# Redesigning a minibinder for a cellobiose-specific PTS IIA component

The target is the cellobiose-specific PTS system IIA component from Bacillota.

Target sequence: MITEEMKEQFNEQSMLMILHAGDAREKVNEALDQAMTGAYNTAAELIKEAKENINKSHKIQTVQVQKEAKEEAYYYSMLFAHAQDTLMTVQSEYNITKKLIPLLERLEQKINEIA

Starting binder: RVFSREERRAVVDALFEAGAIDADQRRQILEVAEAPPGEGEAEFFFLLASLAASSRKGRKIIRAFLFQ

The predicted pose of the binder on its target:
Amino acid sequence: MITEEMKEQFNEQSMLMILHAGDAREKVNEALDQAMTGAYNTAAELIKEAKENINKSHKIQTVQVQKEAKEEAYYYSMLFAHAQDTLMTVQSEYNITKKLIPLLERLEQKINEIA
Amino acid sequence: RVFSREERRAVVDALFEAGAIDADQRRQILEVAEAPPGEGEAEFFFLLASLAASSRKGRKIIRAFLFQ
Repeated sequence: MITEEMKEQFNEQSMLMILHAGDAREKVNEALDQAMTGAYNTAAELIKEAKENINKSHKIQTVQVQKEAKEEAYYYSMLFAHAQDTLMTVQSEYNITKKLIPLLERLEQKINEIA
Repeated sequence: RVFSREERRAVVDALFEAGAIDADQRRQILEVAEAPPGEGEAEFFFLLASLAASSRKGRKIIRAFLFQ
């Protein structure tokens, strides 16, 4: 049986998932901005930082899912569903940007070779 | 505590003062934040979640209220 206190903690954890996902998104956007100026090493470091924040968000999700299964205290939350969607969209942005950065560097190198 | 009704106005005002939302957004968000109990809560949390996911200033304010 899920209590009101457990529901409140669940919603707090859902918001924390979103906050970590937002931190990751910021790092992904900064990484792309840096790559566009030619700062590829800085961009790569920012991508590593984005991954750390994605991992924090994923850990919260995993802990919550395991807790519900272990305690058989299932609670549907629209906020948790939104947190999962947010994390998945940030994960997609991260995956694409992680590939774009080395592609941009390679293209710049090819252009410089024919200049 | 998790954005109690008293905290909801304070969060929205802090978001406005920080420049994370403009006056029109403040007005719109306050409408759902101050809706009768059992109404508007989901929309209020979705609006905050959107700011937490997309705005550095919004995320900073929301984190501060969540972990006070």

All structures and binding changes here are computed predictions, with nothing measured.

## Phenylalanine 45 to leucine, alanine 49 to tryptophan, arginine 63 to isoleucine

On the binder's third helix, Phe45 rests on target Leu79 and Ala49 on target Ile18. On its fourth, Arg63 lies against target Leu19 and forms a salt bridge with Asp23. Compared with the starting design, these changes are predicted to reduce affinity sharply, leaving no reliable pose. Tryptophan may crowd alanine's small space, and isoleucine cannot pair with an acid.

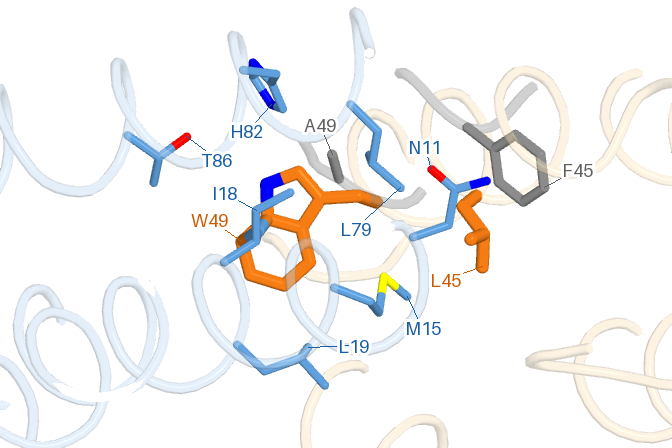
Alanine 49 to tryptophan and phenylalanine 45 to leucine near target Ile18 and Leu79, with old side chains gray, new ones orange and target residues blue. The close-ups each come from a single predicted structure, whose polar contacts are dashed; only those that persist from model to model count as bonds in the text.

## Valine 2 to serine, arginine 59 to serine, arginine 63 to tryptophan

Val2, in the opening loop, touches target Glu8 and Glu12. Arg59, Arg63's neighbor on helix 4, lies across target Leu19 and Gly22 and pairs with Asp23 and Glu26. With these changes, predicted binding weakens greatly. The placement becomes uncertain, plausibly because both of Asp23's partners are gone.

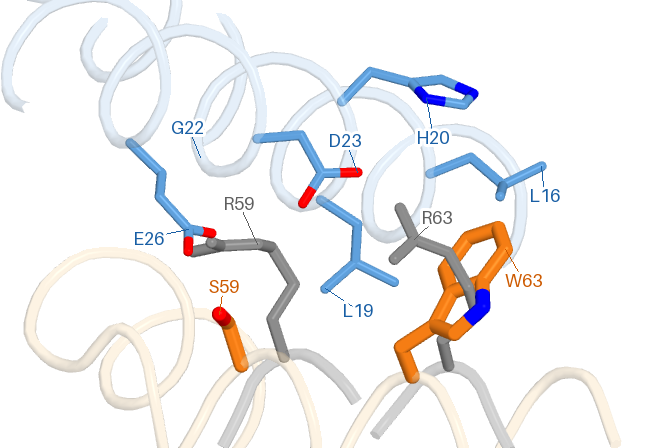
Arginine 59 to serine and arginine 63 to tryptophan near target Leu19, Asp23 and Glu26.

## Arginine 1 to phenylalanine, phenylalanine 46 to lysine, arginine 63 to lysine

Arg1 grazes target Glu12, Phe46 sits against target Met78 and His82, and Arg63 pairs with target Asp23. Expected affinity falls steeply, and no clear pose emerges. Keeping a positive charge at 63 is not enough here, though the lost ring at 46 could also be responsible.

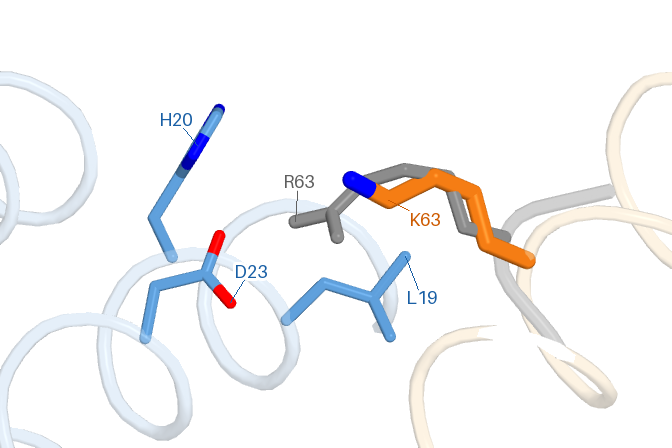
Arginine 63 to lysine beside target Leu19 and Asp23.

## Alanine 49 to glutamate, alanine 53 to serine, arginine 56 to aspartate

Ala49 touches target Ile18, Ala53's backbone hydrogen-bonds to target Arg25, and Arg56, on helix 4, bridges target Glu26 and Glu30. The predicted call: much worse, with no dependable pose. Aspartate probably turns attraction to those glutamates into repulsion, while position 49 brings a charge to a greasy spot.

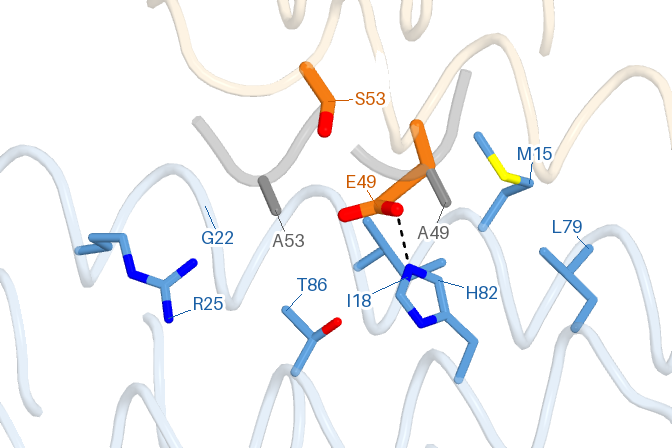
Alanine 49 to glutamate and alanine 53 to serine near target Ile18 and Arg25.

## Arginine 59 to asparagine, arginine 63 to histidine, leucine 66 to histidine

Both arginines pair with target Asp23, and Leu66, farther along helix 4, contacts target Glu12. Owing to these changes, the modelled complex weakens severely and its arrangement is unresolved. Shorter, largely neutral side chains likely cannot replace the salt bridges.

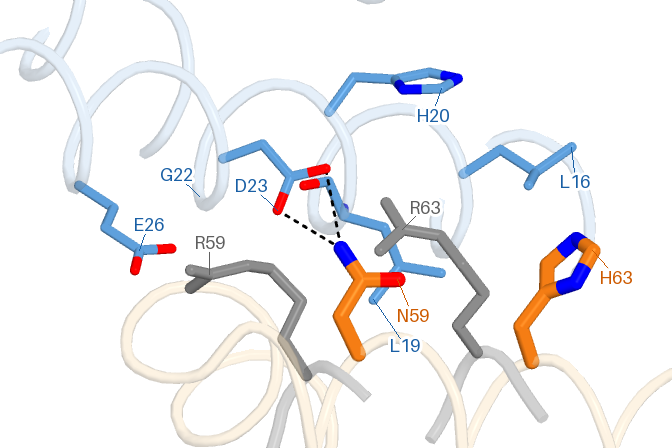
Arginine 59 to asparagine and arginine 63 to histidine near target Asp23 and Glu26.

## Alanine 52 to phenylalanine, alanine 53 to glutamate, leucine 66 to asparagine

Ala52, on helix 3, skims target Ile18, Leu19 and Gly22. Ala53's backbone holds target Arg25, and Leu66 meets target Glu12. The model estimates that binding diminishes, and it cannot place the binder firmly. A ring at 52 may hold the helices apart.

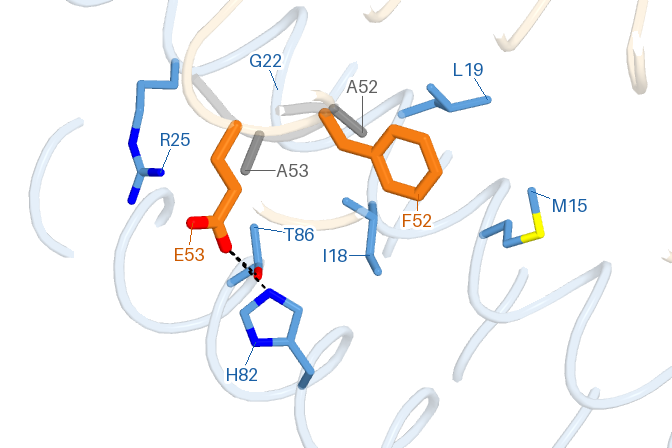
Alanine 53 to glutamate and alanine 52 to phenylalanine near target Leu19, Gly22 and Arg25.

## Alanine 42 to glutamine, phenylalanine 45 to methionine, phenylalanine 46 to tyrosine

On helix 3, Ala42 has no steady partner, Phe45 touches target Leu79, and Phe46 touches target Met78 and His82. These changes are predicted to enhance affinity, making this variant the running best.

Met45 reaches target Met15 as well as Leu79, Tyr46 keeps His82, and Gln42 brushes Met78, while Leu66 eases off Glu12. Flexible methionine may fit the hydrophobic patch better than a rigid ring, though the changes share the credit.

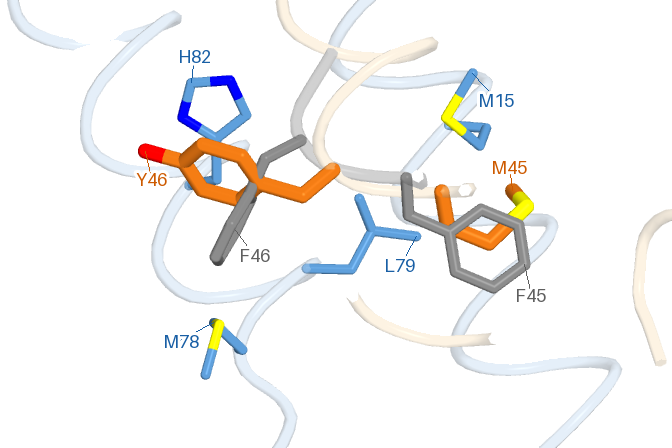
Phenylalanine 45 to methionine and phenylalanine 46 to tyrosine against target Met15, Leu79 and His82.

## Tyrosine 46 to leucine, arginine 59 to histidine, leucine 66 to lysine

Tyr46 leans on target His82, Arg59 bridges target Asp23 and Glu26, and Leu66 lightly touches target Glu12, Met15 and Leu19. With these changes, computed binding weakens dramatically, without a settled pose. Histidine probably lacks the reach and charge to serve both acids.

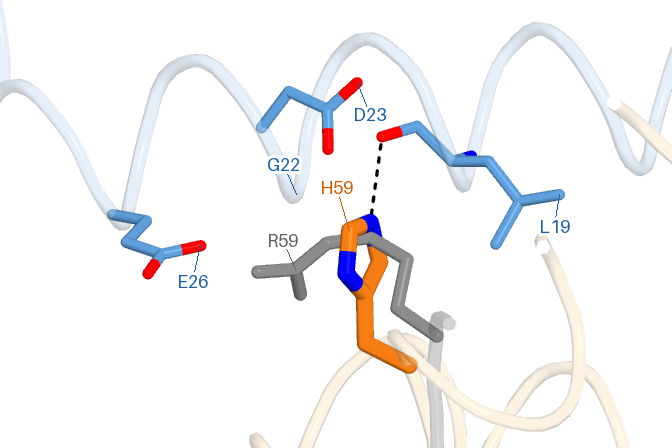
Arginine 59 to histidine near target Asp23 and Glu26.

## Arginine 1 to lysine, serine 50 to tryptophan, alanine 53 to isoleucine

Arg1 and Ala53 make backbone hydrogen bonds to target Glu8 and Arg25 respectively, and Ser50, on helix 3, grazes target His82. Predicted affinity falls relative to the running best.

Lys1's backbone switches to target Glu12, Trp50 presses on His82, and Ile53 meets Arg25 and Thr86. However, Met45 loses target Leu79 and Arg59 loses its hydrogen bond to Gly22's backbone. The added bulk may displace existing contacts.

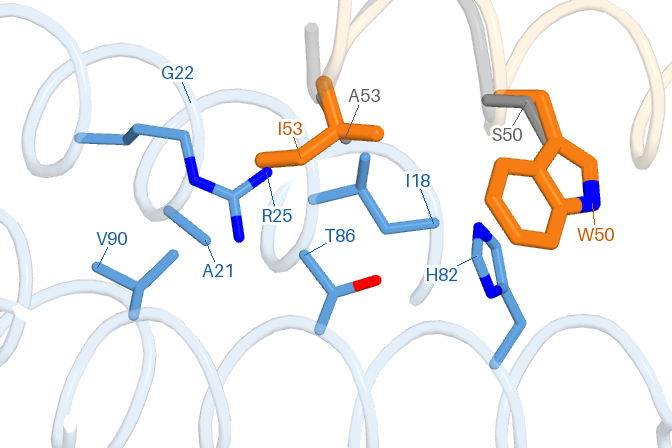
Alanine 53 to isoleucine and serine 50 to tryptophan near target Arg25, His82 and Thr86.

## Alanine 49 to glycine, isoleucine 62 to threonine, arginine 63 to tyrosine

Ala49 and helix 4's Ile62 lightly touch the hydrophobic patch around target Met15, while Arg63 pairs with target Asp23. The model's call: worse.

Gly49 stays in faint contact, Thr62 meets target Leu19, and Tyr63 covers Leu16 and Leu19. The salt bridge disappears, as do Met45's packing and Ala53's hydrogen bond. New packing apparently cannot repay those losses, and glycine may loosen helix 3.

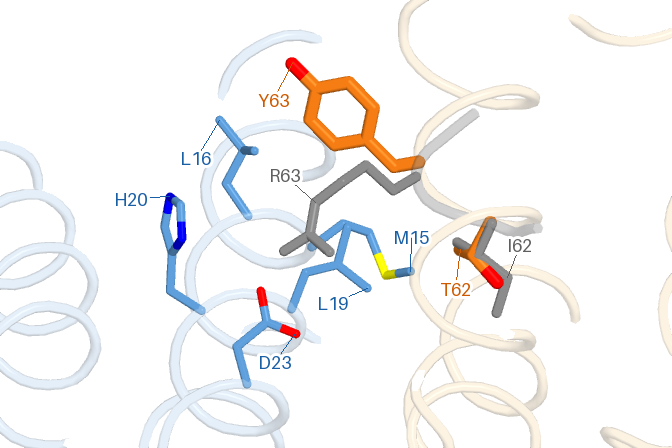
Arginine 63 to tyrosine and isoleucine 62 to threonine near target Leu16, Leu19 and Asp23.

## Tyrosine 46 to glutamate, isoleucine 62 to proline, phenylalanine 67 to tyrosine

Tyr46 contacts target His82, Ile62 skims target Met15 and Leu19, and Phe67, ending helix 4, rests on target Leu16. With these changes, the predicted complex weakens drastically and has no trustworthy pose. Proline is the main suspect, since it breaks the backbone hydrogen bonding of a helix.

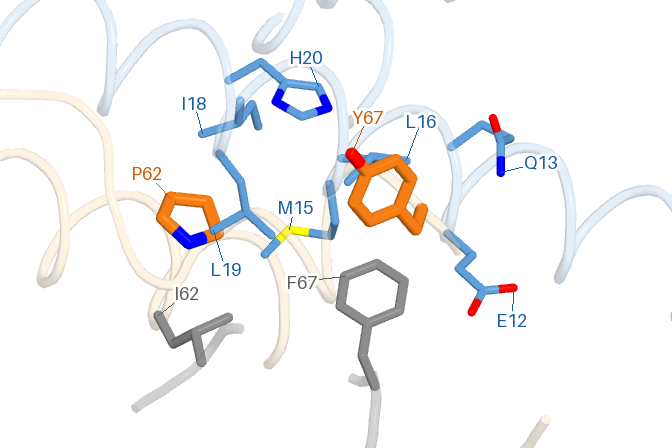
Phenylalanine 67 to tyrosine and isoleucine 62 to proline, laid onto the earlier design's pose near target Met15, Leu16 and Leu19.

## Leucine 48 to phenylalanine, arginine 56 to methionine, arginine 63 to tyrosine

Leu48, on helix 3, just reaches target Met15, while the arginines pair with target Glu26, Glu30 and Asp23. The model estimates much diminished binding and finds no convincing placement. The replacements can pack but carry no charge, which likely matters on this acidic stripe.

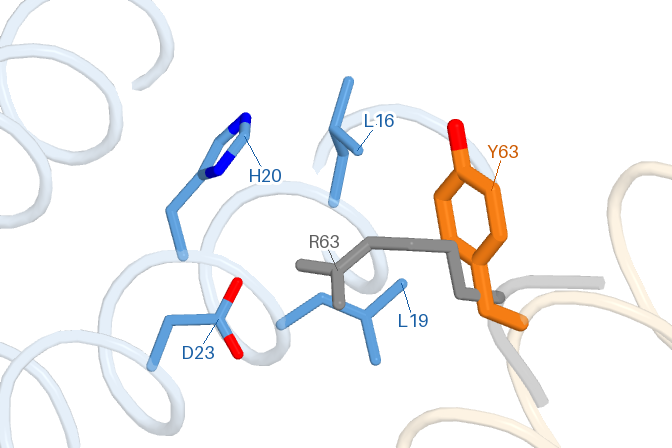
Arginine 63 to tyrosine near target Leu19 and Asp23.

## Arginine 1 to serine, arginine 8 to lysine, phenylalanine 67 to asparagine

Arg1's backbone bonds to target Glu8, Arg8 on helix 1 has no lasting contact, and Phe67 touches target Leu16. These changes are predicted to enhance affinity and are carried forward.

Ser1 keeps the backbone bond, which needs no particular side chain. Neither Lys8 nor Asn67 holds the target, but Ile62 now packs against target Met15 and Leu19. Removing the ring may let helix 4 settle closer.

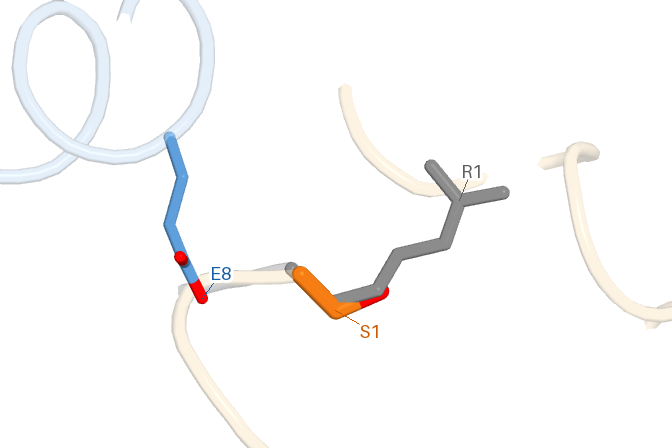
Arginine 1 to serine beside target Glu8.

## Glutamine 42 to valine, alanine 52 to phenylalanine, arginine 59 to threonine

Gln42 now hydrogen-bonds to target Tyr75, Ala52 sits against target Leu19, and Arg59 bridges target Asp23 and Glu26. With these changes, expected binding weakens sharply and the pose is indeterminate. Lost polar contacts and crowding at 52 could both contribute.

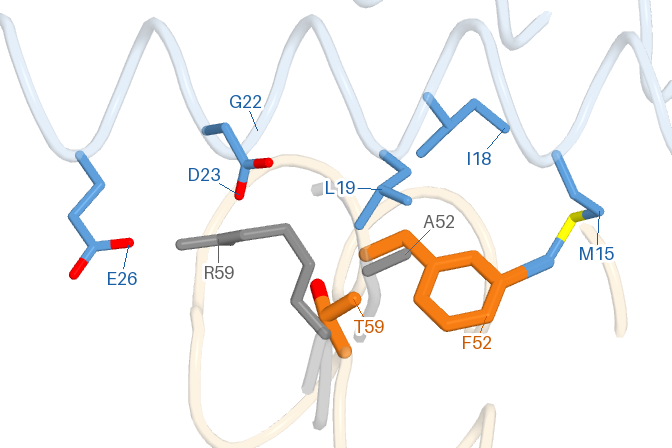
Alanine 52 to phenylalanine and arginine 59 to threonine near target Leu19, Asp23 and Glu26.

## Glutamate 34 to glutamine, tyrosine 46 to glutamate, alanine 64 to glutamate

Glu34 on helix 2 and Ala64 on helix 4 have no steady partners, while Tyr46 lies against target His82. Predicted affinity rises, giving a new running best.

Glu46 hydrogen-bonds to target His82 and to the backbone of Leu79, which it also packs against. Ala49 shifts from target Ile18 to His82. Since Gln34 and Glu64 make no stable contact, the new bonds are the likeliest explanation. Glu46 also appeared alongside Pro62, which adds to the suspicion that proline caused that decline.

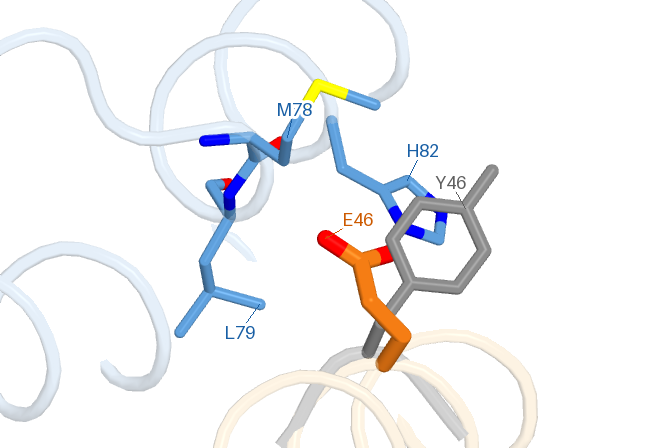
Tyrosine 46 to glutamate beside target Leu79 and His82.

## Valine 2 to methionine, arginine 56 to isoleucine, arginine 59 to glycine

Val2 nestles against target Glu8, Asn11 and Glu12, and the arginines hold target Asp23, Glu26 and Glu30. The computed call: far worse, with no credible pose. Leaving Glu26 and Glu30 without their positive partners probably explains much of it.

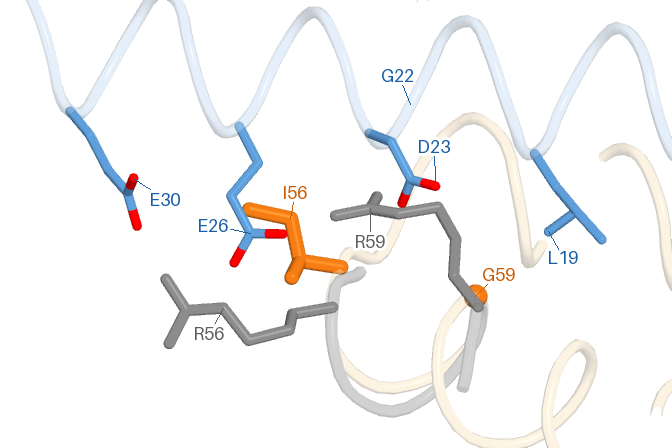
Arginine 59 to glycine and arginine 56 to isoleucine near target Asp23, Glu26 and Glu30.

## Alanine 53 to tyrosine, arginine 56 to serine, leucine 66 to proline

Ala53's backbone bonds to target Arg25, Arg56 bridges target Glu26 and Glu30, and Leu66 now rests on target Met15. Owing to these changes, the modelled complex weakens greatly and loses its defined pose. Added bulk, missing salt bridges and a helix-breaking proline are all plausible causes.

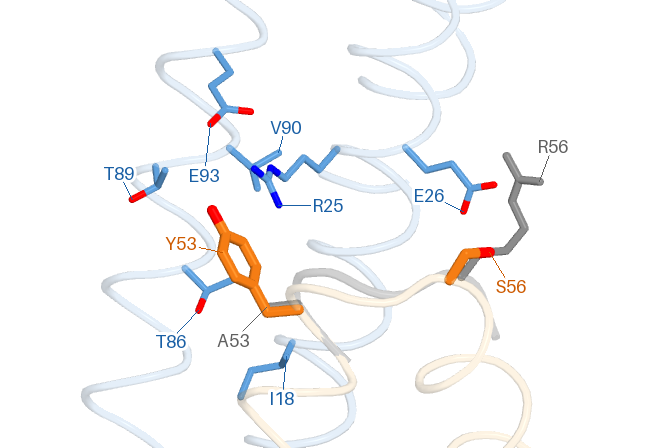
Alanine 53 to tyrosine and arginine 56 to serine near target Arg25 and Glu26.

## Alanine 52 to glutamine, alanine 53 to isoleucine, arginine 59 to tryptophan

The alanines meet target Leu19 and Arg25, and Arg59 pairs with target Asp23 and Glu26. The model estimates a large loss of binding and cannot settle on a pose. Tryptophan cannot make salt bridges, and larger residues at 52 and 53 may again be crowded.

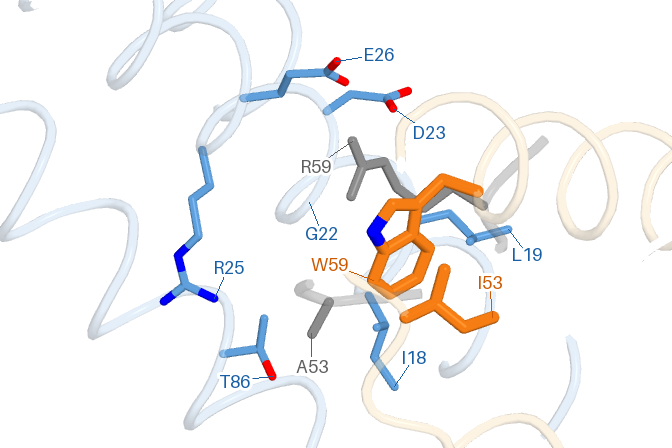
Arginine 59 to tryptophan and alanine 53 to isoleucine near target Gly22, Asp23 and Arg25.

## Aspartate 13 to glutamate, arginine 27 to alanine, serine 54 to aspartate

These residues sit on helices 1, 2 and 3 respectively, and none steadily touches the target. The changes are predicted to enhance affinity and are kept.

Asp54 forms a salt bridge with target Arg25, while Ala53's backbone bond to it disappears, and Arg59 regains packing on target Asp23. Glu13 and Ala27 still make no steady contact, so the new charge pair is the probable source of the gain.

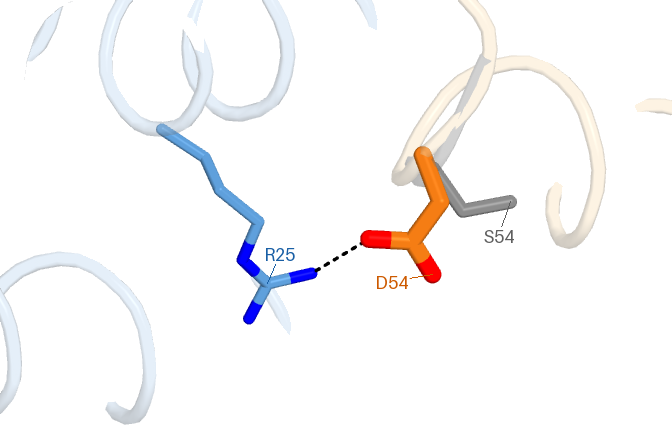
Serine 54 to aspartate beside target Arg25.

## The final design

That last variant is the best overall, with a confidently modelled interface and far better predicted binding than the start.

Final binder: SVFSREEKRAVVEALFEAGAIDADQRAQILEVAQAPPGEGEQEFMELLASLAADSRKGRKIIREFLNQ

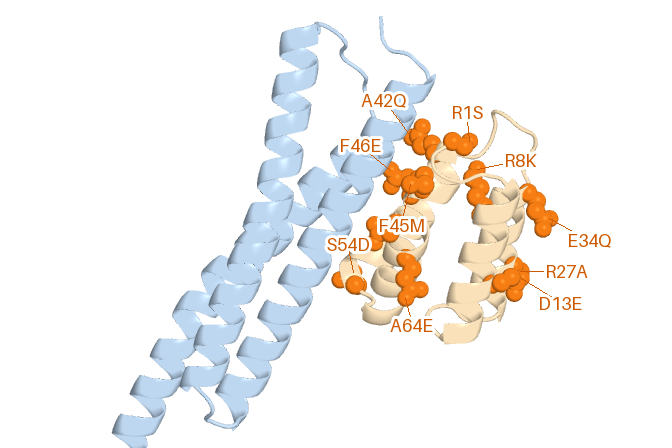
The final complex, with the target pale blue, the binder pale orange and side chains that differ from the start as orange spheres.

## What this target wants

The predictions favor arginines at binder positions 56, 59 and 63, facing the target's acidic stripe of Asp23, Glu26 and Glu30. Every variant that replaces one fares worse, though always alongside other changes. Acidic residues suit binder position 54, opposite target Arg25, and position 46, opposite target His82.

Target Met15, Leu19 and Leu79 form a hydrophobic patch, covered in the best model by binder Met45, Ala52, Ile62 and Leu66. At the edge, binder Val2 and the backbone of Ser1 hold the region around target Glu8, while a ring at 67 appears dispensable.

The predictions also favor keeping alanine at binder positions 49, 52 and 53, where space seems tight. They argue against proline in helix 4, and against trading a salt bridge for extra hydrophobic bulk.